# Mutations in a nanobody designed against a DUF2203 domain-containing protein

The target was a DUF2203 domain-containing protein from Calditrichota.

Target sequence: MNYRHDKHFTIAEAIQSLYNHHSIIEKMQVLSQQLLSSGYDIRQHRSVPAKQTLPKEFTQLLDVIRKLESAGILVKDIEQGIVDFPHLRENGDEVYLCFKLGEELIQYWHSLDGGFISRQLLDQI

Starting nanobody, numbered sequentially rather than by an antibody scheme: QVQLQESGGGLVQAGGSLRLSCAASGNISSIKYTGWYRQAPGKEREFVAAITRRGILYYADSVKGRFTISRDNAKNTVYLQMNSLKPEDTAVYYCASRPYKYWGQGTQVTVSS

Backbone model:
């Protein structure tokens, strides 16, 4: 099998990793809200032409995103705090376990090409 | 607001068994899942097992086959049956329905060799 991702989580590993990184995901959302309220367009974070300085909050946001991604957690929506965990189903299919801030547990998955709206409960993964 | 109270910990020899209880009170209808976590001295708190409202069960790999999570709806209590205990299972055990917000005092499990 040729997988898109090198790192895959079991469901238990994703629950553990989410517990370890939950505060970092919250900080990501808070930083995005602060930047947007100050008029900064985070959607163009790497293409914004700043002659000499980037806002401190933008640099912190990039650091937080890098920390999540270095742990194998995919950031899918900064503002809503949506993250995905690459996972292998028992049938060998590569999928994403999906979490959004405000949820208490990883309970959803979706296909690699689907997205948040297409997610399904984990009872048949 | 939901209150969860852990009990049933103790000292047990390796190979022995214990059953932990997580009794719920307050706004019980708001509970979407109950999870067990544990923390050994000097280590990070780790996931052990969970049961969802629909009855879906999750276990950490380190406890699969030895631990069983179950629920008694009449008593509003979730149990963790721990069999074939090992010294590595020594920790304070916590139950939680909001693991990112609230933690109780837990119940100590000590497994001697």
């Amino acid at each position: 099998m040729n997988y898109r991702h090198d790192k895959h989580f079991t469901i238990a590993e994703a629950i553990q990793s989410l517990y370890n990184h939950h505060s970092i995901i919250e900080k990501m959302q808070v930083l995005s809200q602060q930047l947007l309220s100050s008029g900064y367009d985070i959607r163009q974070h790497r293409s914004v032409p700043a002659k000499q300085t980037l806002p401190k909050e933008f640099t912190q946001l990039l650091d937080v995103i890098r920390k999540l991604e270095s742990a194998g957690i995919l950031v899918k929506d900064i503002e809503q705090g949506i993250v995905d965990f690459p996972h292998l189903r028992e049938n060998g299919d590569e999928v994403y376990l999906c979490f959004k801030l405000g949820e208490e547990l990883i309970q959803y998955w979706h296909s690699l090409d689907g997205g948040f709206i297409s997610r399904q409960l984990l009872d048949q993964i | 607001q939901v209150q969860l109270q852990e009990s049933g910990g103790g000292l047990v020899q390796a190979g022995g068994s214990l059953r932990l209880s997580c009794a719920a009170s307050g706004n019980i209808s708001s509970i979407k899942y109950t999870g067990w976590y544990r923390q050994a001295p000097g280590k990070e708190r780790e996931f052990v097992a969970a049961i969802t409202r629909r009855g879906i069960l999750y276990y950490a790999d380190s406890v699969k086959g030895r631990f069983t999570i179950s629920r008694d709806n009449a008593k509003n209590t979730v149990y963790l049956q721990m069999n074939s205990l090992k010294p590595e299972d020594t920790a304070v055990y916590y139950c939680a329905s909001r693991p990112y917000k609230y933690w109780g005092q837990g119940t100590q499990v000590t497994v001697s060799s």

All structures and effects on binding came from computation, not experiment.

Round 1. Y58W in CDR2 and Y100T in CDR3 were together predicted to be strongly deleterious relative to the starting template. Binder Y58 had rested against target I11, I15, L105 and L122, and binder Y100 against target L18, Y19, H22 and E104. The variant could not be placed reliably, leaving no new contacts to interpret, and was dropped.

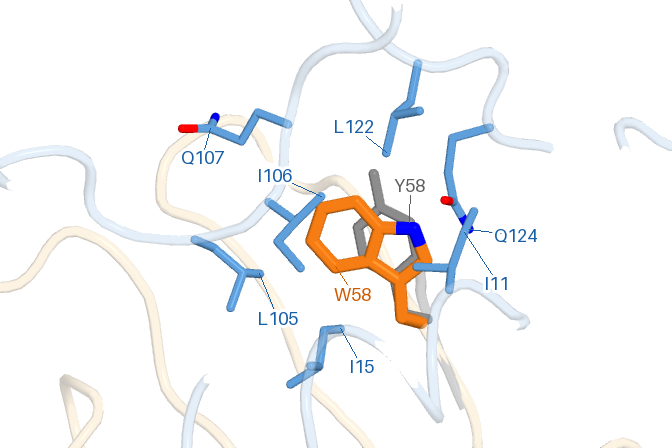
Y58W near target I11, I15, L105 and L122, with the old side chain in gray, the new one in orange and target residues in blue. Only one of the repeated predictions is pictured each time, with dashes for its possible hydrogen bonds; only those that persist from model to model count as bonds in the text.

Round 2. T52V, Y58L and Y100R scored below the template and were not kept. Binder L58 reached only target I15, while R100 touched and hydrogen-bonded to target H22 but gave up the tyrosine's other partners. Position 52 stayed marginal. Losing two broad aromatic surfaces probably outweighed the new bond.

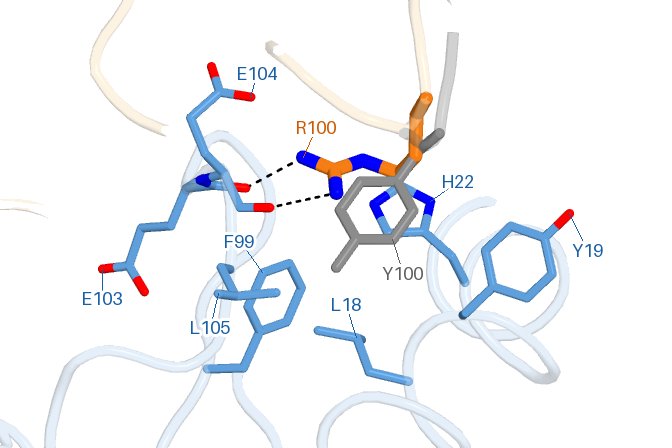
Y100R beside target L18, Y19, H22 and E104.

Round 3. T52Y with Y100S was predicted to be neutral, and the template was retained. Binder S100 kept only target H22, but Y52 lay against target L105, I106 and Q107 and hydrogen-bonded to the I106 backbone, where threonine had made little contact. A gain at 52 may have offset a loss at 100.

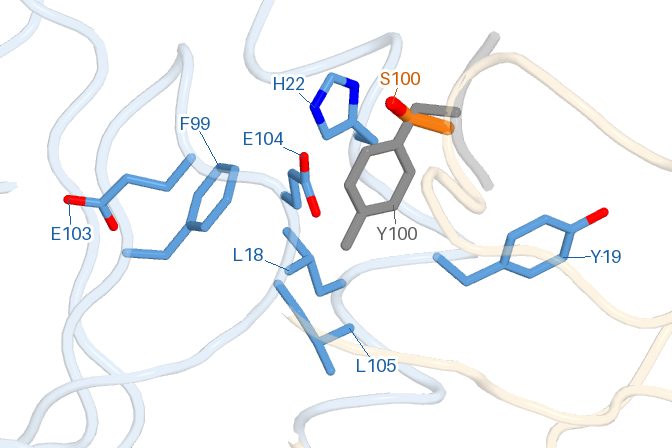
Y100S with target L18, Y19, H22 and E104.

Round 4. Y58W, S97D and Y100F made the nanobody less likely to bind, by the model, and were discarded. Binder W58 lost target L105, and F100, lacking a hydroxyl, lost the hydrogen bond to the target E104 backbone. Binder D97 made no lasting contact and may have been repelled by that glutamate.

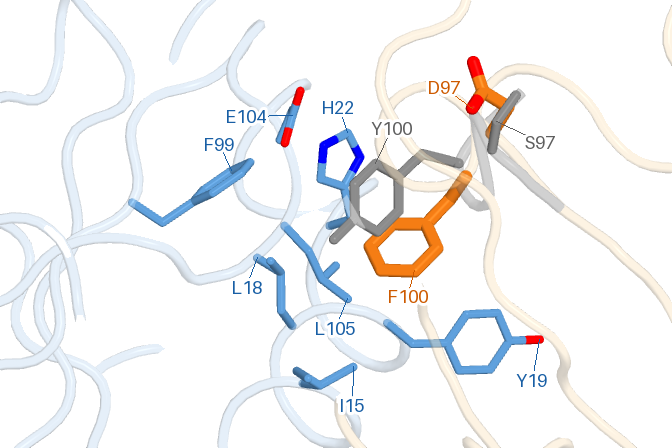
Y100F and S97D near target Y19, H22, E104 and L105.

Round 5. Y33F in CDR1 and I56M in CDR2 were predicted to be beneficial, and the variant became the template. Binder F33 still lay against target E104 and L105, M56 kept the contact with target D123, and R54 gained one with target L121. Binder positions 33 and 100 both lost hydrogen bonds to the target E104 backbone, so the contacts did not readily explain the improvement.

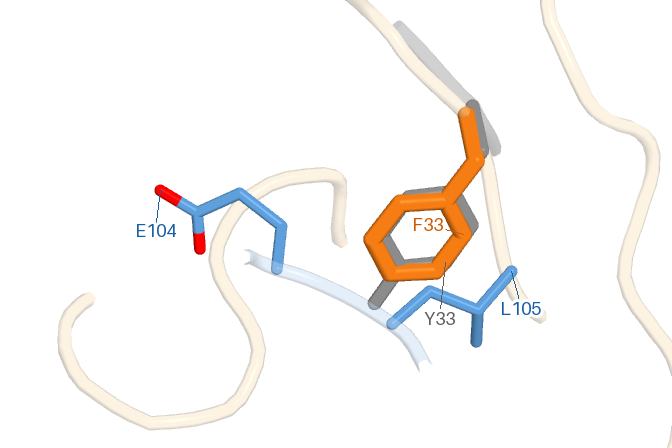
Y33F beside target E104 and L105.

Round 6. T52V with R98G scored above the template, and both mutations were carried forward. Binder V52 settled against target E104, L105 and Q107, suggesting that a nonpolar side chain suited this spot better than the similarly sized threonine. New hydrogen bonds joined the binder R53 backbone to target E104, and binder Y58 to the target I106 backbone. R98G removed a salt bridge to target E104, although glycine may have let CDR3 relax. Neither mutation could be credited alone.

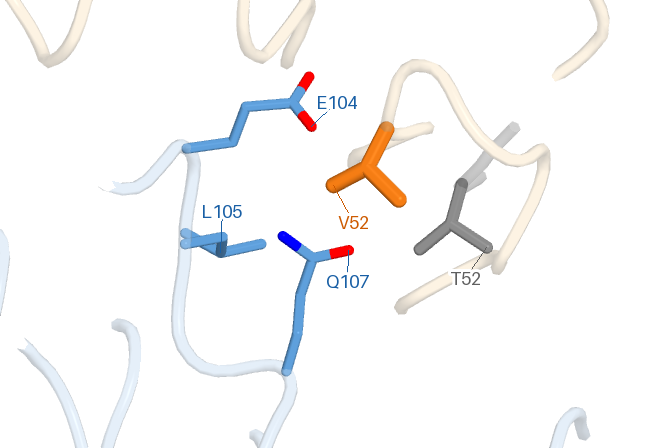
T52V with target E104, L105 and Q107.

Round 7. With S30G, F33Y and P99L, the nanobody was more likely to bind, by the model, and became the new template. Binder P99 had only grazed the target, whereas L99 met the hydrophobic target residues F99 and L105, a plausible source of the gain. Binder Y100 also regained target L18 and hydrogen-bonded to the target Y19 backbone. The restored Y33 made the same contacts as phenylalanine, and G30 made no stable ones.

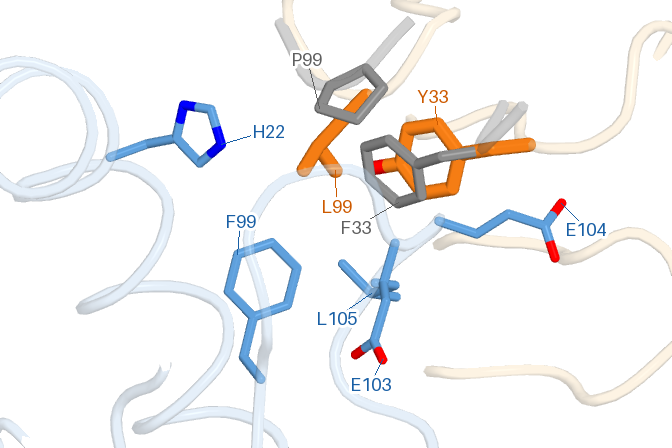
P99L and F33Y near target F99, E104 and L105.

Round 8. Y58N and Y100R scored far below the template. Binder N58 kept target I15 but lost I11, L105, L122 and the hydrogen bond to I106. Binder R100 preserved most of the tyrosine's contacts, though not target L18. A small polar residue at 58 probably left much of the hydrophobic patch uncovered, and the pair was not kept.

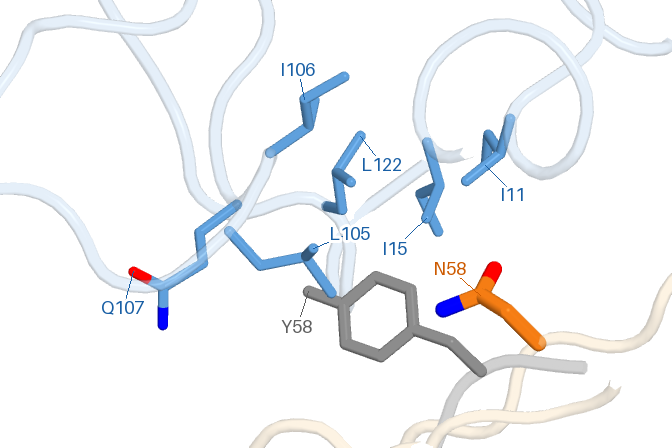
Y58N among target I11, I15, L105, I106 and L122.

Round 9. K32F, M56I and Y100P were predicted to be highly deleterious and were rejected. Binder P100 touched only target Y19, I56 drew back from target L122, and V52 lost its packing. Binder F32 engaged target E104, but this apparently could not make up for those losses. Proline may also have constrained CDR3.

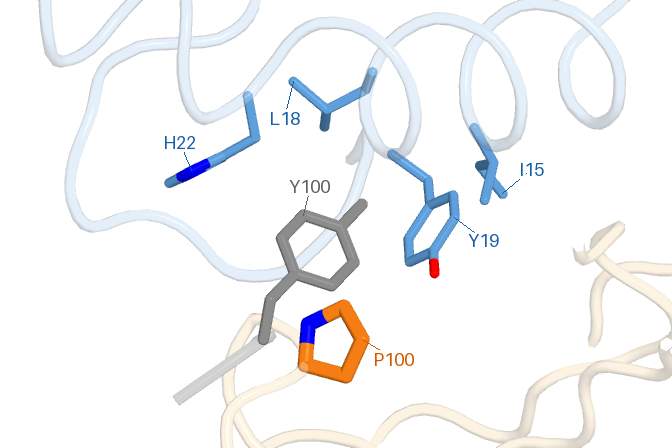
Y100P near target L18, Y19 and H22.

Round 10. R54H, Y58L and L99T left the nanobody much less likely to bind, by the model, so the template stood. Binder H54 kept target L121 but lost arginine's salt bridge to D123 and hydrogen bond to Q107. Binder L58 again reached only target I15, and T99 exchanged target F99 and L105 for H22. Both charge pairing and hydrophobic burial appeared to suffer.

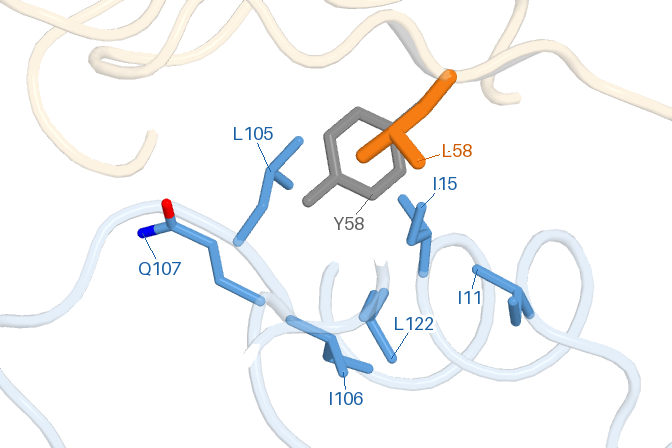
Y58L with target I11, I15, L105 and L122.

Round 11. V52T, M56S and Y100A scored far below the template and were set aside. Binder T52 only brushed target L105, and A100 retained just target Y19. Binder S56 traded contact with target L122 for a hydrogen bond to D123, seemingly a poor return for the nonpolar contact lost across these sites.

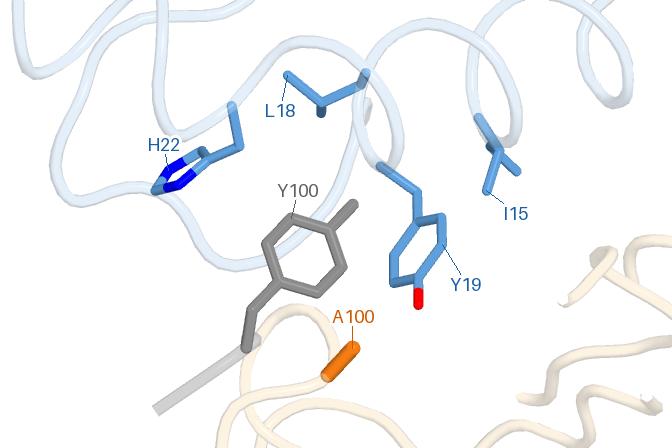
Y100A beside target L18, Y19 and H22.

Round 12. The reversions V52T, M56I and L99P were predicted to be strongly deleterious and were not adopted. The nanobody shifted on the target: binder P99 met target H22 instead of F99 and L105, and I56 met target Q107 instead of L122. Binder T52 gained a hydrogen bond to target E104, but R45 lost target Y19. The result supported the template's V52, M56 and L99 as a group.

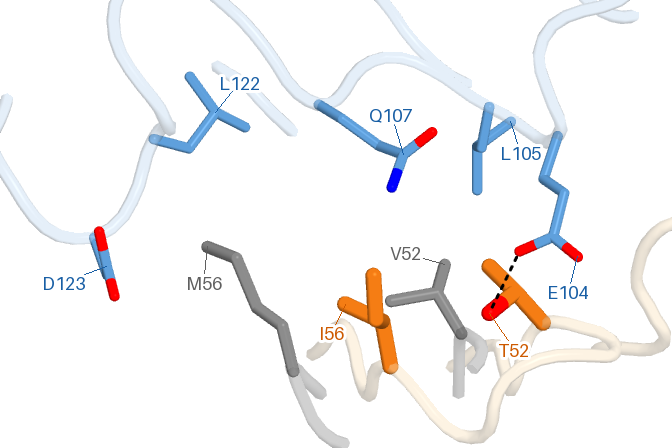
V52T and M56I near target E104, L105, Q107 and L122.

Round 13. Y33R with Y58D was far less likely to bind, by the model, and was discarded. No dependable complex emerged, so the new contacts were unknown. Both mutations replaced an interface ring with a charge, and aspartate would probably be costly to bury against target I11, I15, L105 and L122.

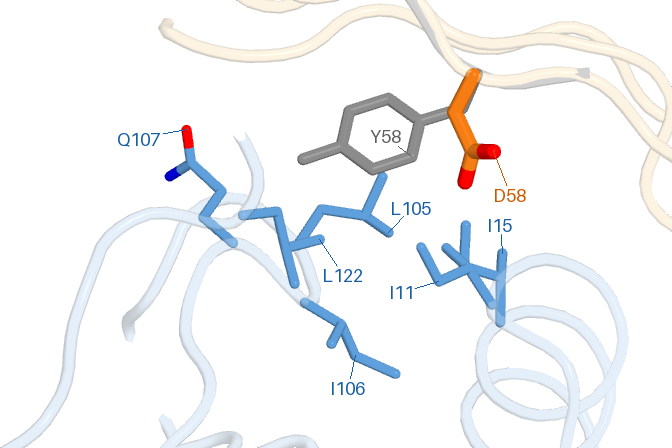
Y58D, with the variant laid onto the template's pose, near target I11, I15, L105 and L122.

Round 14. L99H and Y100D scored far below the template, which was retained. Binder H99 kept target F99 and L105 and added hydrogen bonds to the target backbone at E103 and E104. Binder D100, however, lost target L18, H22 and the hydrogen bond to Y19. The short acidic residue seemed the likelier cause, although burying a polar histidine may have contributed.

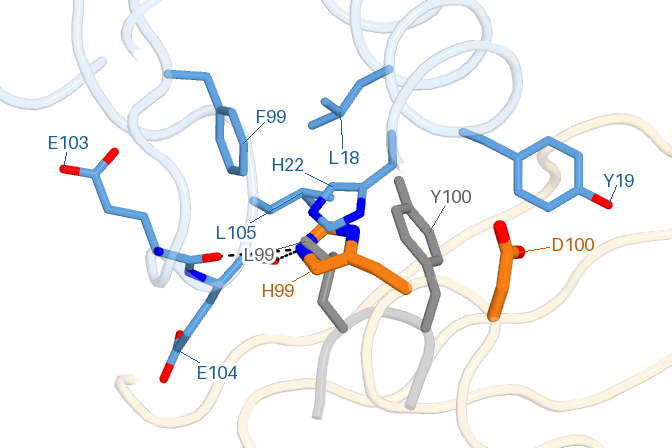
L99H and Y100D with target L18, Y19, H22, F99 and L105.

Round 15. Y59T with Y100Q was predicted to be severely deleterious and was dropped. Binder position 59 merely skimmed target A12 before and after, whereas Q100 lost target L18, H22 and the hydrogen bond to Y19. Binder Y33, V52 and R54 also lost contacts. This suggested that the ring at 100 helped seat the wider interface, though a structural role for Y59 was not excluded.

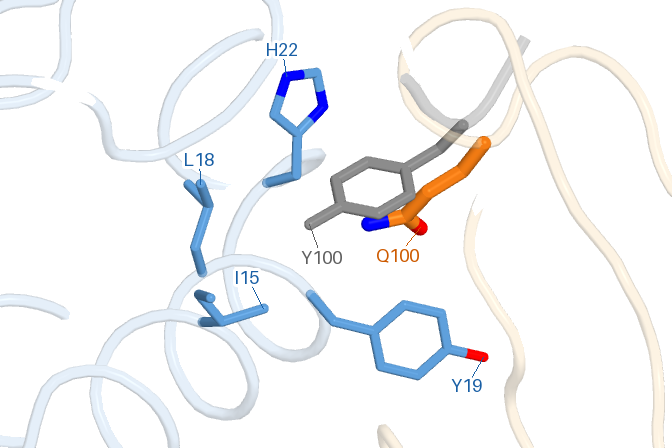
Y100Q near target L18, Y19 and H22.

Round 16. R54Y, M56Y and Y58V scored below the template and were not carried forward. Binder Y54 lost the polar links to target Q107 and D123, while V58 touched target I11, A12 and I15 but no longer L105, I106 or L122. Binder Y56 spread over target I11, L122 and D123, perhaps partly compensating for the smaller residue at 58.

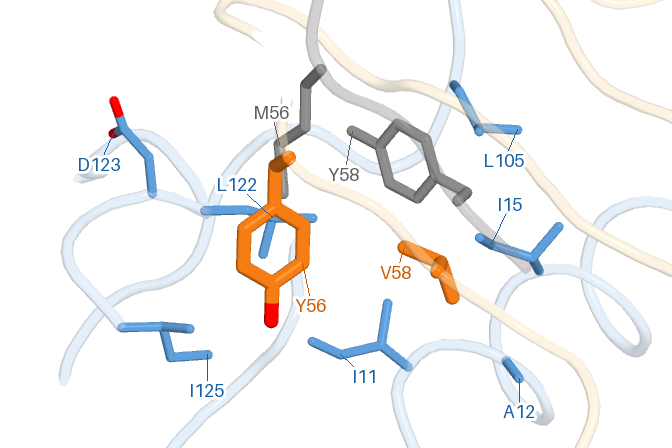
Y58V and M56Y among target I11, A12, I15, L122 and D123.

Round 17. R54Q, M56K and L99Y made binding much less likely, by the model, and the template was unchanged. Binder Q54 lost the salt bridge to target D123, and K56 scarcely reached target L122. Binder Y99 contacted target G102 instead of F99 and L105, possibly because it was too large for the leucine's site, and neighboring Y100 lost target L18 and its hydrogen bond to Y19.

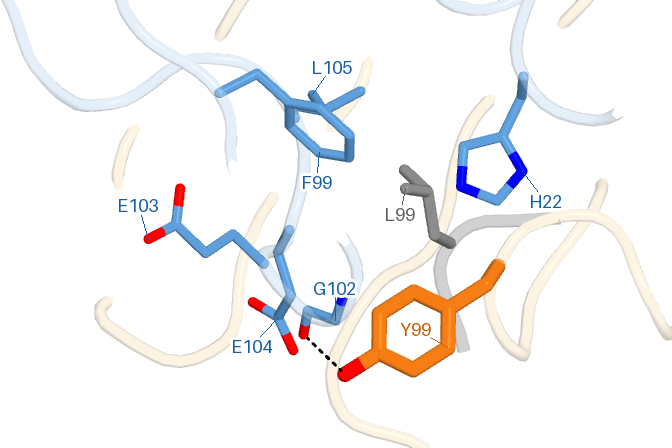
L99Y beside target F99, G102 and L105.

The best design was the round 7 template, which scored far above the start and carried S30G, T52V, I56M, R98G and P99L.

Final sequence: QVQLQESGGGLVQAGGSLRLSCAASGNISGIKYTGWYRQAPGKEREFVAAIVRRGMLYYADSVKGRFTISRDNAKNTVYLQMNSLKPEDTAVYYCASGLYKYWGQGTQVTVSS

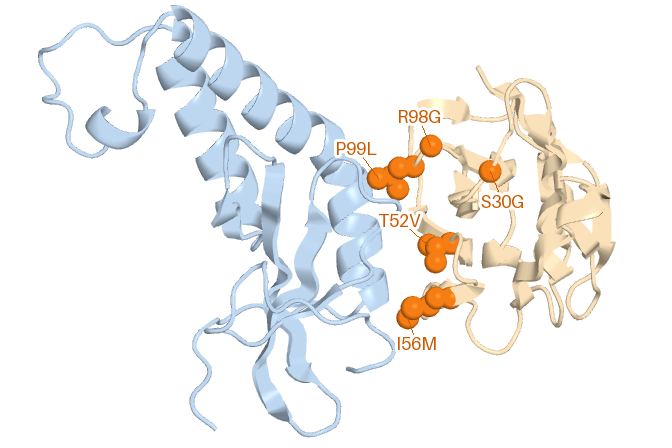
The final complex, with the target in pale blue, the binder in pale orange and side chains that differ from the start as orange spheres.

The predictions favored a binder that covered the target's hydrophobic surface with tyrosines at 58 and 100, each also hydrogen-bonding to the target backbone. Y58 lay on target I11, I15, L105 and L122. Y100 lay on target L18, Y19 and H22, with binder framework residues Y37, R45 and W103 also meeting Y19. Moderately sized nonpolar side chains were preferred around these anchors: valine at 52 by target L105, methionine at 56 on target L122, and leucine at 99 on target F99 and L105. The better designs also kept an aromatic ring at 33 against target E104 and L105, and arginine at 54 paired with target D123.

The predictions argued against small or charged replacements for either anchor tyrosine, and against trading nonpolar contact for extra hydrogen bonds. Every variant altered at 58 scored lower, even with tryptophan, and replacing Y100 was neutral only when serine was accompanied by T52Y. Because mutations were always made in combination, these preferences for individual positions remained inferences.